Nanobody variants against holo-[acyl-carrier-protein] synthase

The target was holo-[acyl-carrier-protein] synthase from Burkholderiaceae.

Target sequence: MAIYGIGTDIVQVSRVAAVMTRTNGRFAEKVLGPDELRVYHARHARSAARGLAFLATRFSAKEAFSKAIGLGMHWPMTWRALQTLNKPSGEPMVVASGELAEWLDARGITARVTISDERDYAVSFVIAETAQAGAADIAE

Starting nanobody, numbered sequentially along the chain: QLQLVESGGGLVQAGGSLRLSCTASGSYIIIGWFRQGPGKEREFVAYIVRSGGSTYYADSVKGRFTISRDNAKNTLYLQMNSLKSEDTAVYYCAAVVPGERPEIVWGKGTRVTVSS

Predicted starting complex, target first:
């Protein structure tokens, strides 16, 4: 598999908290897909800090993914179109939906995601890979 | 800016072993190995997350290659065993660095040639 692109993002948890306050909590619904939102609510029910940490990790993963595929937050990439879920093993995996999934399938793109959550910030690292040679570029 | 210096490349016979090193001049969050064979696109090989030490491998190298770190020397290693001709490539160290906008920093690479 050849590298299609690589993306990274760092998100300060305090900045996510500020946006959540400013939006009366609506930011989570705007960012998270339906499965992620269920996990967010479960984490938040245990504590606000756990909810915020989860949200920060998923926001950073969506941003890193958008860079890895070379689109940024332009069609068909949207925050809610890309979810990062956990396998039973605890390993994260990306799940795309709708037009984004079609866009990725047309290009034979698969991606791996790694999240490193610290107390103050979340870091995501995404490698997008393809078997389709010729159009792939290395992330800078 | 972070600098990455690779070493340990060379000529080795098929079935042989080689260890690559990458010394980092500063802090990173994730560090790993990528490679580009003759006439091929660049490929992911392996990486390690600094916090917690989780490792990830490309399917083509699982069971043959081992990534590890020496924290005291700020040095990354790639132990390559059971080498095959398709492992012939320039091997690049790359790291995700902290900062206001995270970026990927690349080394200049070290050449590995596996002869049949």
């Amino acid at each position: 598999m050849a590298i299609y692109g690589i993306g990274t993002d760092i998100v300060q948890v305090s900045r996510v908290a500020a946006v959540m306050t400013r939006t009366n909590g609506r930011f989570a619904e705007k960012v998270l897909g339906p499965d992620e939102l269920r996990v967010y609510h479960a984490r938040h029910a245990r504590s606000a800090a756990r909810g915020l940490a989860f949200l920060a990790t998923r926001f950073s993963a969506k941003e890193a993914f958008s860079k890895a595929i070379g689109l940024g937050m332009h069609w068909p990439m949207t925050w809610r179109a890309l979810q990062t879920l956990n396998k039973p093993s605890g390993e994260p995996m990306v799940v795309a939906s709708g037009e984004l999934a079609e866009w990725l399938d047309a290009r034979g793109i698969t991606a791996r995601v790694t999240i490193s959550d610290e107390r103050d910030y979340a870091v995501s690292f995404v490698i997008a890979e393809t078997a389709q040679a010729g159009a792939a570029d290395i992330a800078e | 800016q972070l600098q990455l210096v690779e070493s340990g490349g060379g000529l080795v016979q098929a079935g042989g072993s080689l260890r690559l090193s990458c010394t980092a001049s500063g802090s990173y969050i994730i560090i790993g190995w990528f490679r580009q064979g003759p006439g091929k696109e660049r490929e992911f090989v392996a990486y390690i997350v600094r916090s917690g030490g989780s490792t990830y491998y490309a399917d083509s190298v699982k069971g043959r290659f081992t990534i590890s770190r020496d924290n005291a020397k700020n040095t990354l290693y790639l132990q390559m065993n059971s080498l095959k001709s398709e492992d012939t490539a320039v091997y690049y160290c790359a790291a995700v660095v902290p900062g206001e906008r995270p970026e990927i920093v690349w080394g200049k690479g070290t050449r590995v040639t596996v002869s049949s």

All structures and binding outcomes were predicted by computation rather than measured.

1. The first round introduced Tyr47Trp into the nanobody. Tyr47 hydrogen-bonded to target Thr114 and lay against Thr114, Phe125 and Ile127 on the target's strands. Versus the starting sequence, the variant was predicted to be much the weaker binder. It could not be placed reliably on the target, perhaps because the bulkier indole neither fitted nor replaced the hydroxyl's bond. The mutation was dropped.

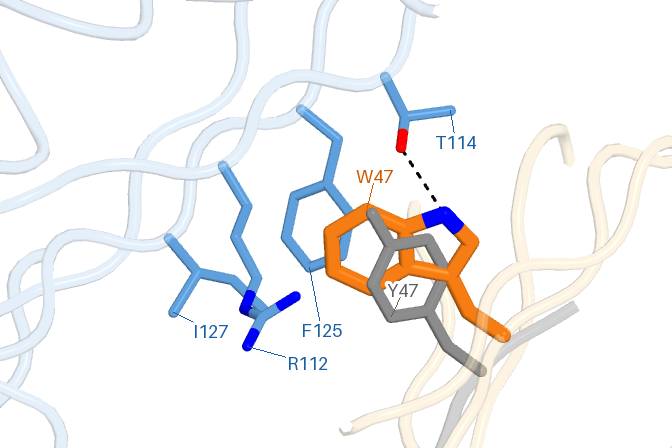
Tyr47Trp, with the old side chain gray, the new one orange, and target Arg112, Thr114, Phe125 and Ile127 blue. These views use one predicted model apiece and draw its polar contacts as dashes; the text follows the consensus of the predictions, so the two can differ.

2. Tyr47Thr replaced the same tyrosine, while Ile104Trp replaced a side chain resting on target Ile6 and Thr8. Modelled with the target, this variant seemed a far weaker binder and was discarded. No dependable binding orientation emerged. Losing the ring at 47, adding bulk at 104, or both could have been responsible.

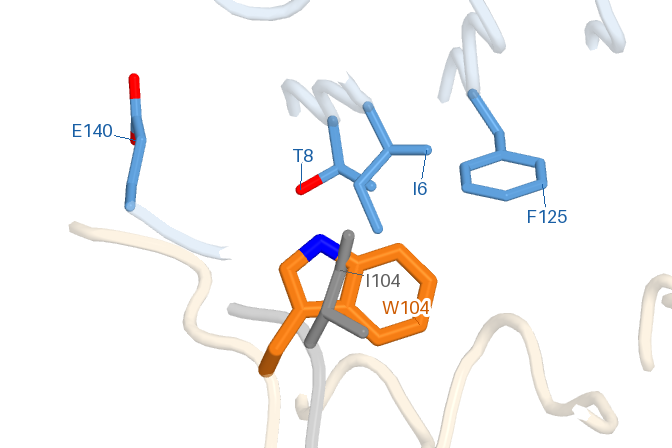
Ile104Trp beside target Ile6, Thr8, Phe125 and Glu140.

3. Ser51Tyr was paired with Tyr56Thr. Ser51 had hydrogen-bonded to target Glu118, and Tyr56 had leaned on target Thr114. With both mutations, recognition was expected to continue essentially unaltered, so the parent sequence stood. Tyr51 only grazed target Ser116 and Glu118, as Thr56 did target Thr114, suggesting that neither original contact was indispensable.

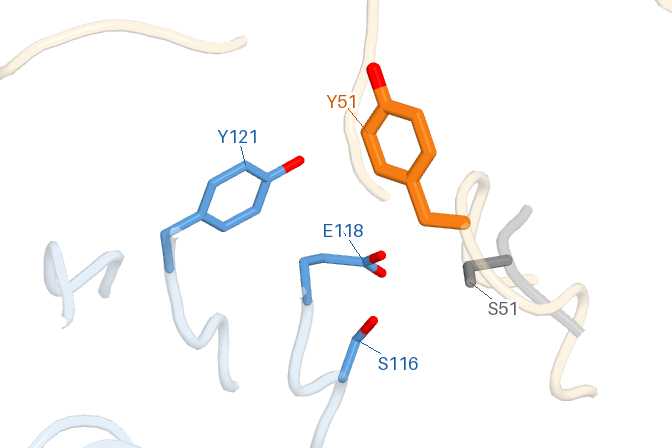
Ser51Tyr with target Ser116, Glu118 and Tyr121.

4. Tyr47Met changed the partner of target Thr114, Phe125 and Ile127, and Glu103Gln changed a residue skimming target Thr8. Against the parent sequence, the variant ranked lower for predicted binding and was set aside. The nanobody shifted, and Met47 kept target Thr114 and Phe125 but lost Ile127 and the hydrogen bond. Those losses plausibly mattered, although Glu103Gln may have contributed.

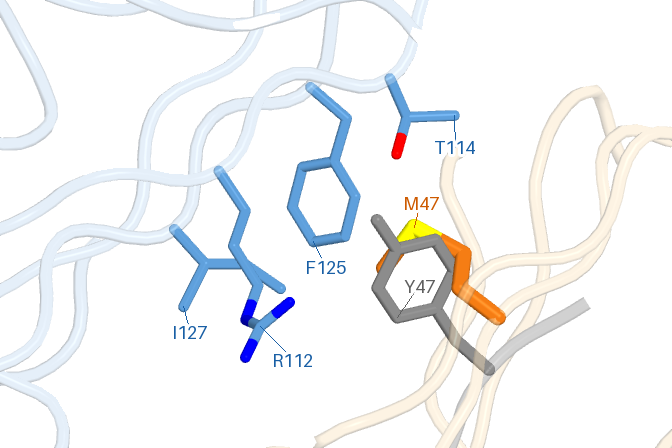
Tyr47Met among target Arg112, Thr114, Phe125 and Ile127.

5. Ser51Gln lengthened the side chain that bonded to target Glu118. Introducing it gave much tighter predicted binding, and the variant became the parent sequence. Gln51 merely brushed target Ser116, Asp117 and Glu118, and binder Ile29 left target Ile10, but binder Arg50 gained a salt bridge to Glu118 in a target loop. The benefit may therefore have been indirect, arising from the neighbouring charge pair.

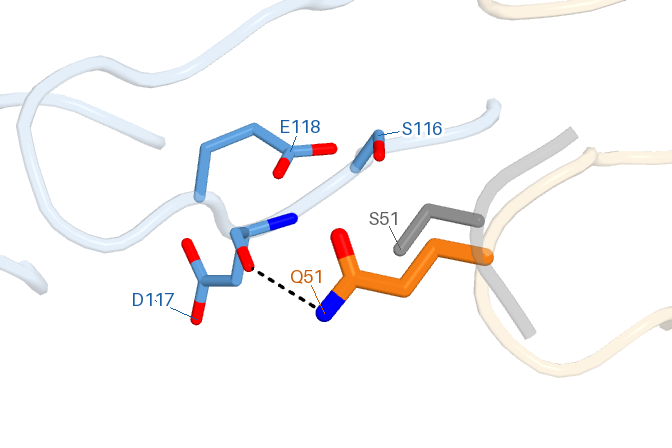
Ser51Gln near target Ser116, Asp117 and Glu118.

6. Arg50Glu reversed the charge paired with target Glu118. Versus the parent sequence, the variant was computed to be much the weaker binder, and arginine stayed. Glu50 found no lasting partner. Exchanging attraction for repulsion probably outweighed the contacts that binder Pro102 and Ile104 gained with target Thr8.

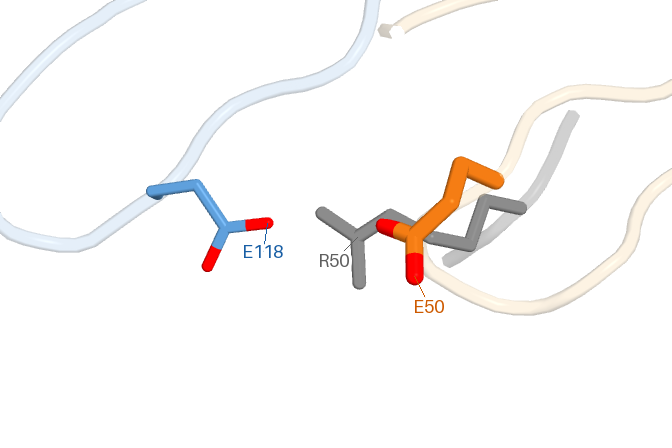
Arg50Glu with target Glu118.

7. Gly99Ile added a side chain where glycine had scarcely reached target Ile10. In the modelled complex, the variant appeared a stronger binder, and it became the parent sequence. Ile99 made no persistent target contact. Binder Ile104 settled against target Thr8, while binder Pro102 withdrew from target Thr8, Asp9 and Ile10. These contacts did not readily explain the gain, though replacing glycine may have stiffened the loop.

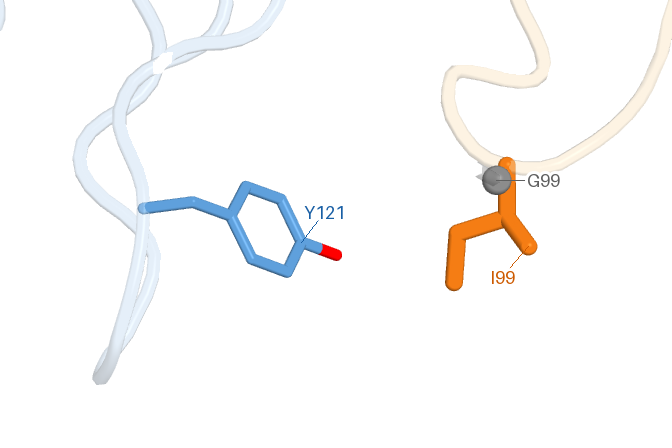
Gly99Ile with target Tyr121.

8. Gln51Ser restored serine in place of the glutamine that brushed target Ser116, Asp117 and Glu118. With this mutation, recognition was predicted to deteriorate sharply, so Gln51 was retained. The complex had no reliable arrangement. Glutamine apparently mattered more than its light contacts implied, possibly by supporting the local loop shape.

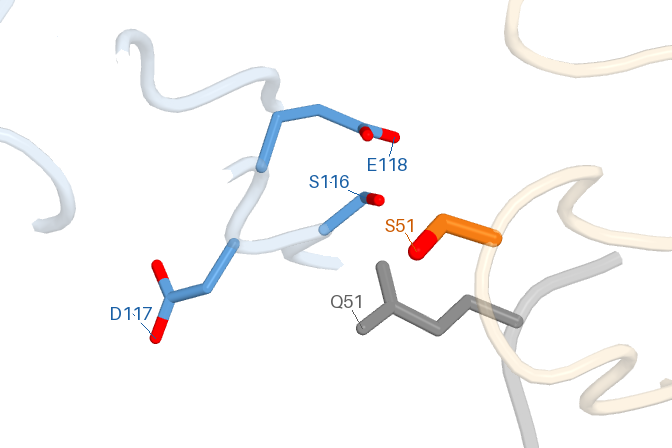
Gln51Ser near target Ser116, Asp117 and Glu118.

9. Ile104Leu moved the branch point of the side chain lying on target Ile6 and Thr8. Benchmarked against the parent sequence, the variant ranked about equally for predicted binding and was not adopted. Leu104 kept target Ile6 and traded Thr8 for Phe125, seemingly an even exchange between similar hydrophobic side chains.

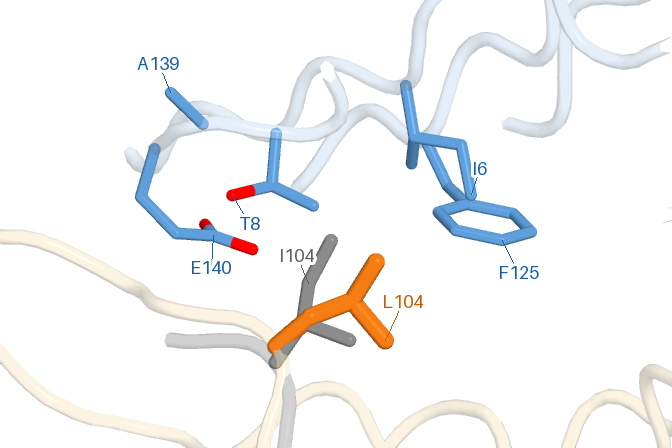
Ile104Leu with target residues including Ile6, Thr8 and Phe125.

10. Pro98Ile and Pro102Ala came together. Pro98 touched target Ile10, whereas Pro102 by now had no consistent partner. Introducing both gave tighter computed binding, and both were carried forward. Ile98 spanned target Ile10 and Tyr121, and Ala102 lay along target Thr8, Asp9 and Ile10. Broader hydrophobic coverage and a backbone freer to follow the strand might each have helped, but their contributions could not be separated.

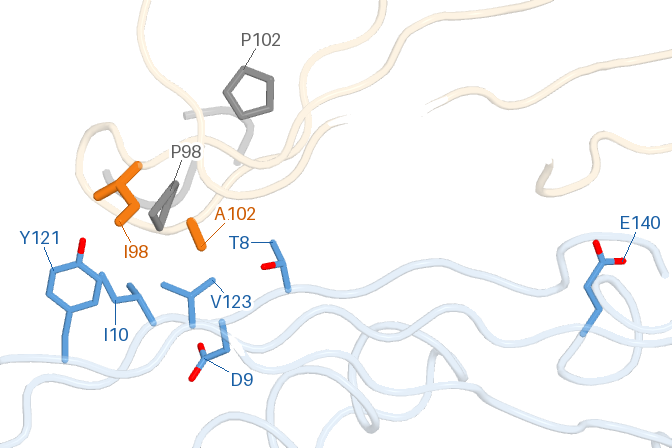
Pro98Ile and Pro102Ala with target residues including Thr8, Asp9, Ile10 and Tyr121.

11. Gln51Tyr replaced an amide in glancing contact with target Ser116 and Glu118. Versus the parent sequence, the variant was predicted to be the weaker binder and was dropped. Tyr51 touched the same residues just as lightly, so the contacts left the preference for glutamine unexplained.

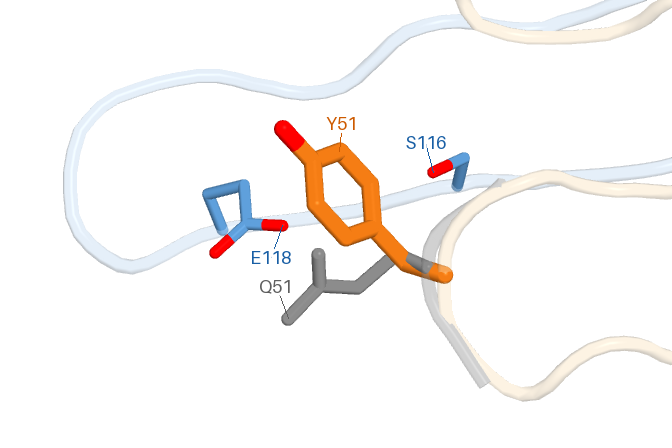
Gln51Tyr beside target Ser116 and Glu118.

12. Ile30Trp enlarged a residue seated on target Thr114 and Phe125. Modelled in the complex, the variant seemed a far weaker binder, and isoleucine remained. Trp30 additionally reached target Ile115, Ser116, Val123 and Ser124, and binder Gln51 hydrogen-bonded to target Ser116, but binder Tyr47 lost target Arg112. Despite its wider reach, the indole may have crowded a closely fitted surface.

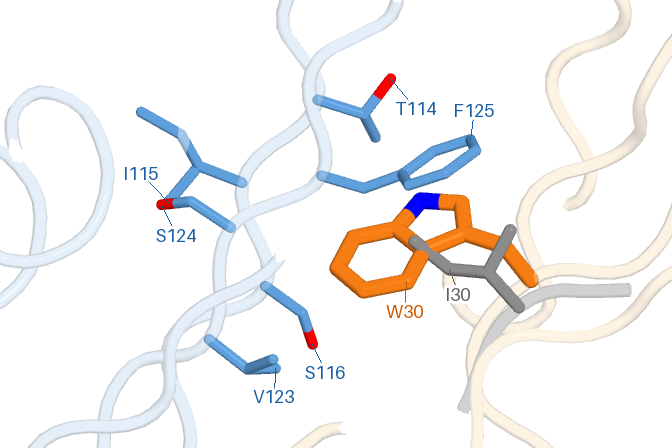
Ile30Trp among target Thr114, Ile115, Ser116, Val123, Ser124 and Phe125.

13. Val49Gln altered a residue in marginal contact with target Thr114 and Ser116. With this mutation, recognition was expected to deteriorate greatly, and the parent sequence stood. Gln49 pressed against target Thr114, while binder Tyr47 again parted from target Arg112. The longer, polar side chain may have disturbed the packing around that tyrosine.

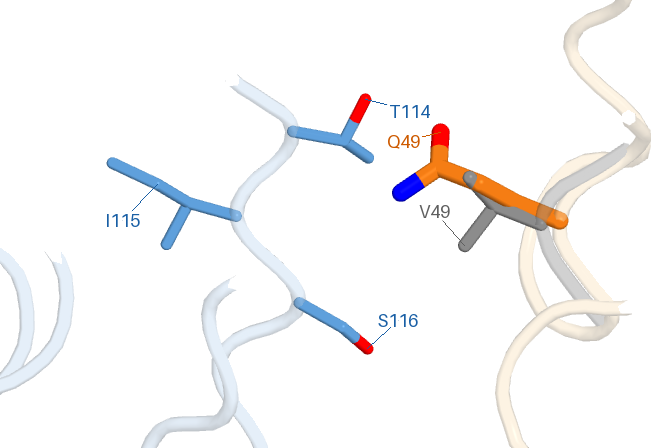
Val49Gln near target Thr114, Ile115 and Ser116.

14. Val96Ala trimmed a side chain nestled against target Thr8 and Phe125. Compared with the parent sequence, the variant ranked far lower for predicted binding and was discarded. Ala96 retained both partners, so no lost contact accounted for the drop. Its lone methyl group probably filled the space less completely.

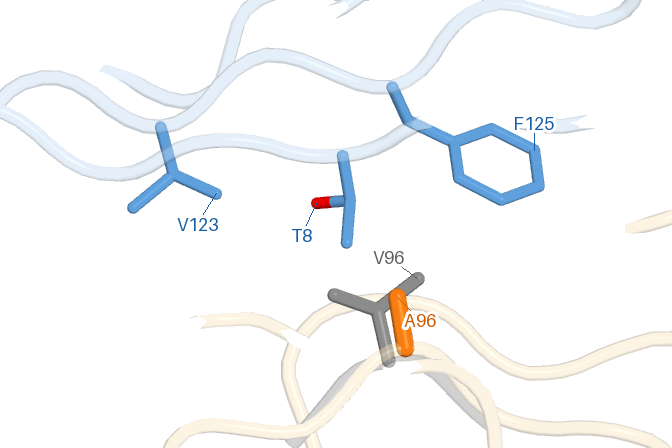
Val96Ala with target Thr8, Val123 and Phe125.

15. Ile98Phe was combined with Glu103Gln. Ile98 rested on target Ile10 and Tyr121, and Glu103 skimmed target Thr8. Introducing the pair gave looser predicted binding, so neither was kept. Both new residues preserved those contacts, and binder Tyr56 met target Thr114, leaving no evident cause. A poorer fit of the rigid ring or the loss of charge could have been responsible.

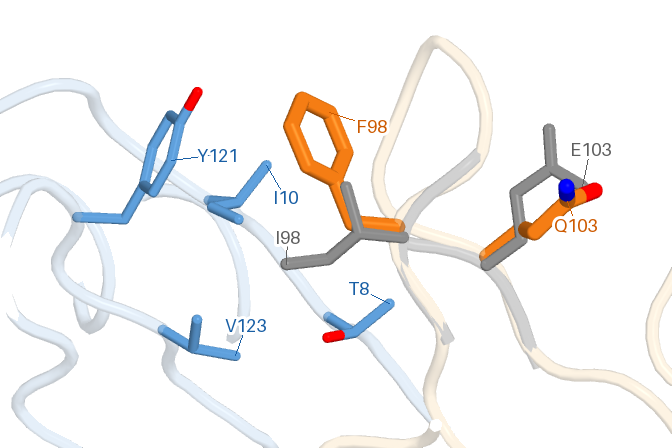
Ile98Phe and Glu103Gln with target Thr8, Ile10, Tyr121 and Val123.

The best design overall carried Ser51Gln, Pro98Ile, Gly99Ile and Pro102Ala. It ranked far above the starting nanobody for predicted binding, and its interface was modelled with confidence.

Final sequence: QLQLVESGGGLVQAGGSLRLSCTASGSYIIIGWFRQGPGKEREFVAYIVRQGGSTYYADSVKGRFTISRDNAKNTLYLQMNSLKSEDTAVYYCAAVVIIERAEIVWGKGTRVTVSS

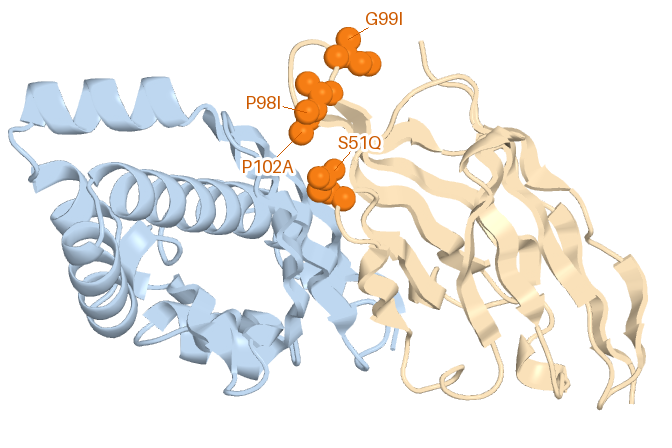
The whole final complex, with the target pale blue, the nanobody pale orange and the side chains that differ from the start as orange spheres.

The predictions favoured a binder that covered the target's strands with closely fitted, largely hydrophobic side chains. Binder Tyr47 supplied a ring against target Arg112, Phe125 and Ile127 and a hydrogen bond to Thr114. Branched aliphatic residues suited binder positions 30, 96, 98 and 104, with leucine also tolerated at 104, and the small Ala102 was favoured together with Ile98. Other contacts were never varied: binder Ile29 met target Val123, the aromatic Phe34, Phe44 and Trp106 of the binder together covered target Ile3, Ile6 and Ile127, and binder Glu41 and Arg42 lay against target Ala2 and Ile3, the latter pair sharing a backbone hydrogen bond.

At the binder's margins, the predictions favoured Val49, Gln51 and Ile99 despite their sparse contacts. They also preferred arginine to glutamate at position 50, although its salt bridge to target Glu118 was not among the final design's contacts. The changes to avoid were replacing Tyr47, placing tryptophan at 30 or glutamine at 49, reversing the charge at 50, giving up Gln51 for serine or tyrosine, and shrinking Val96.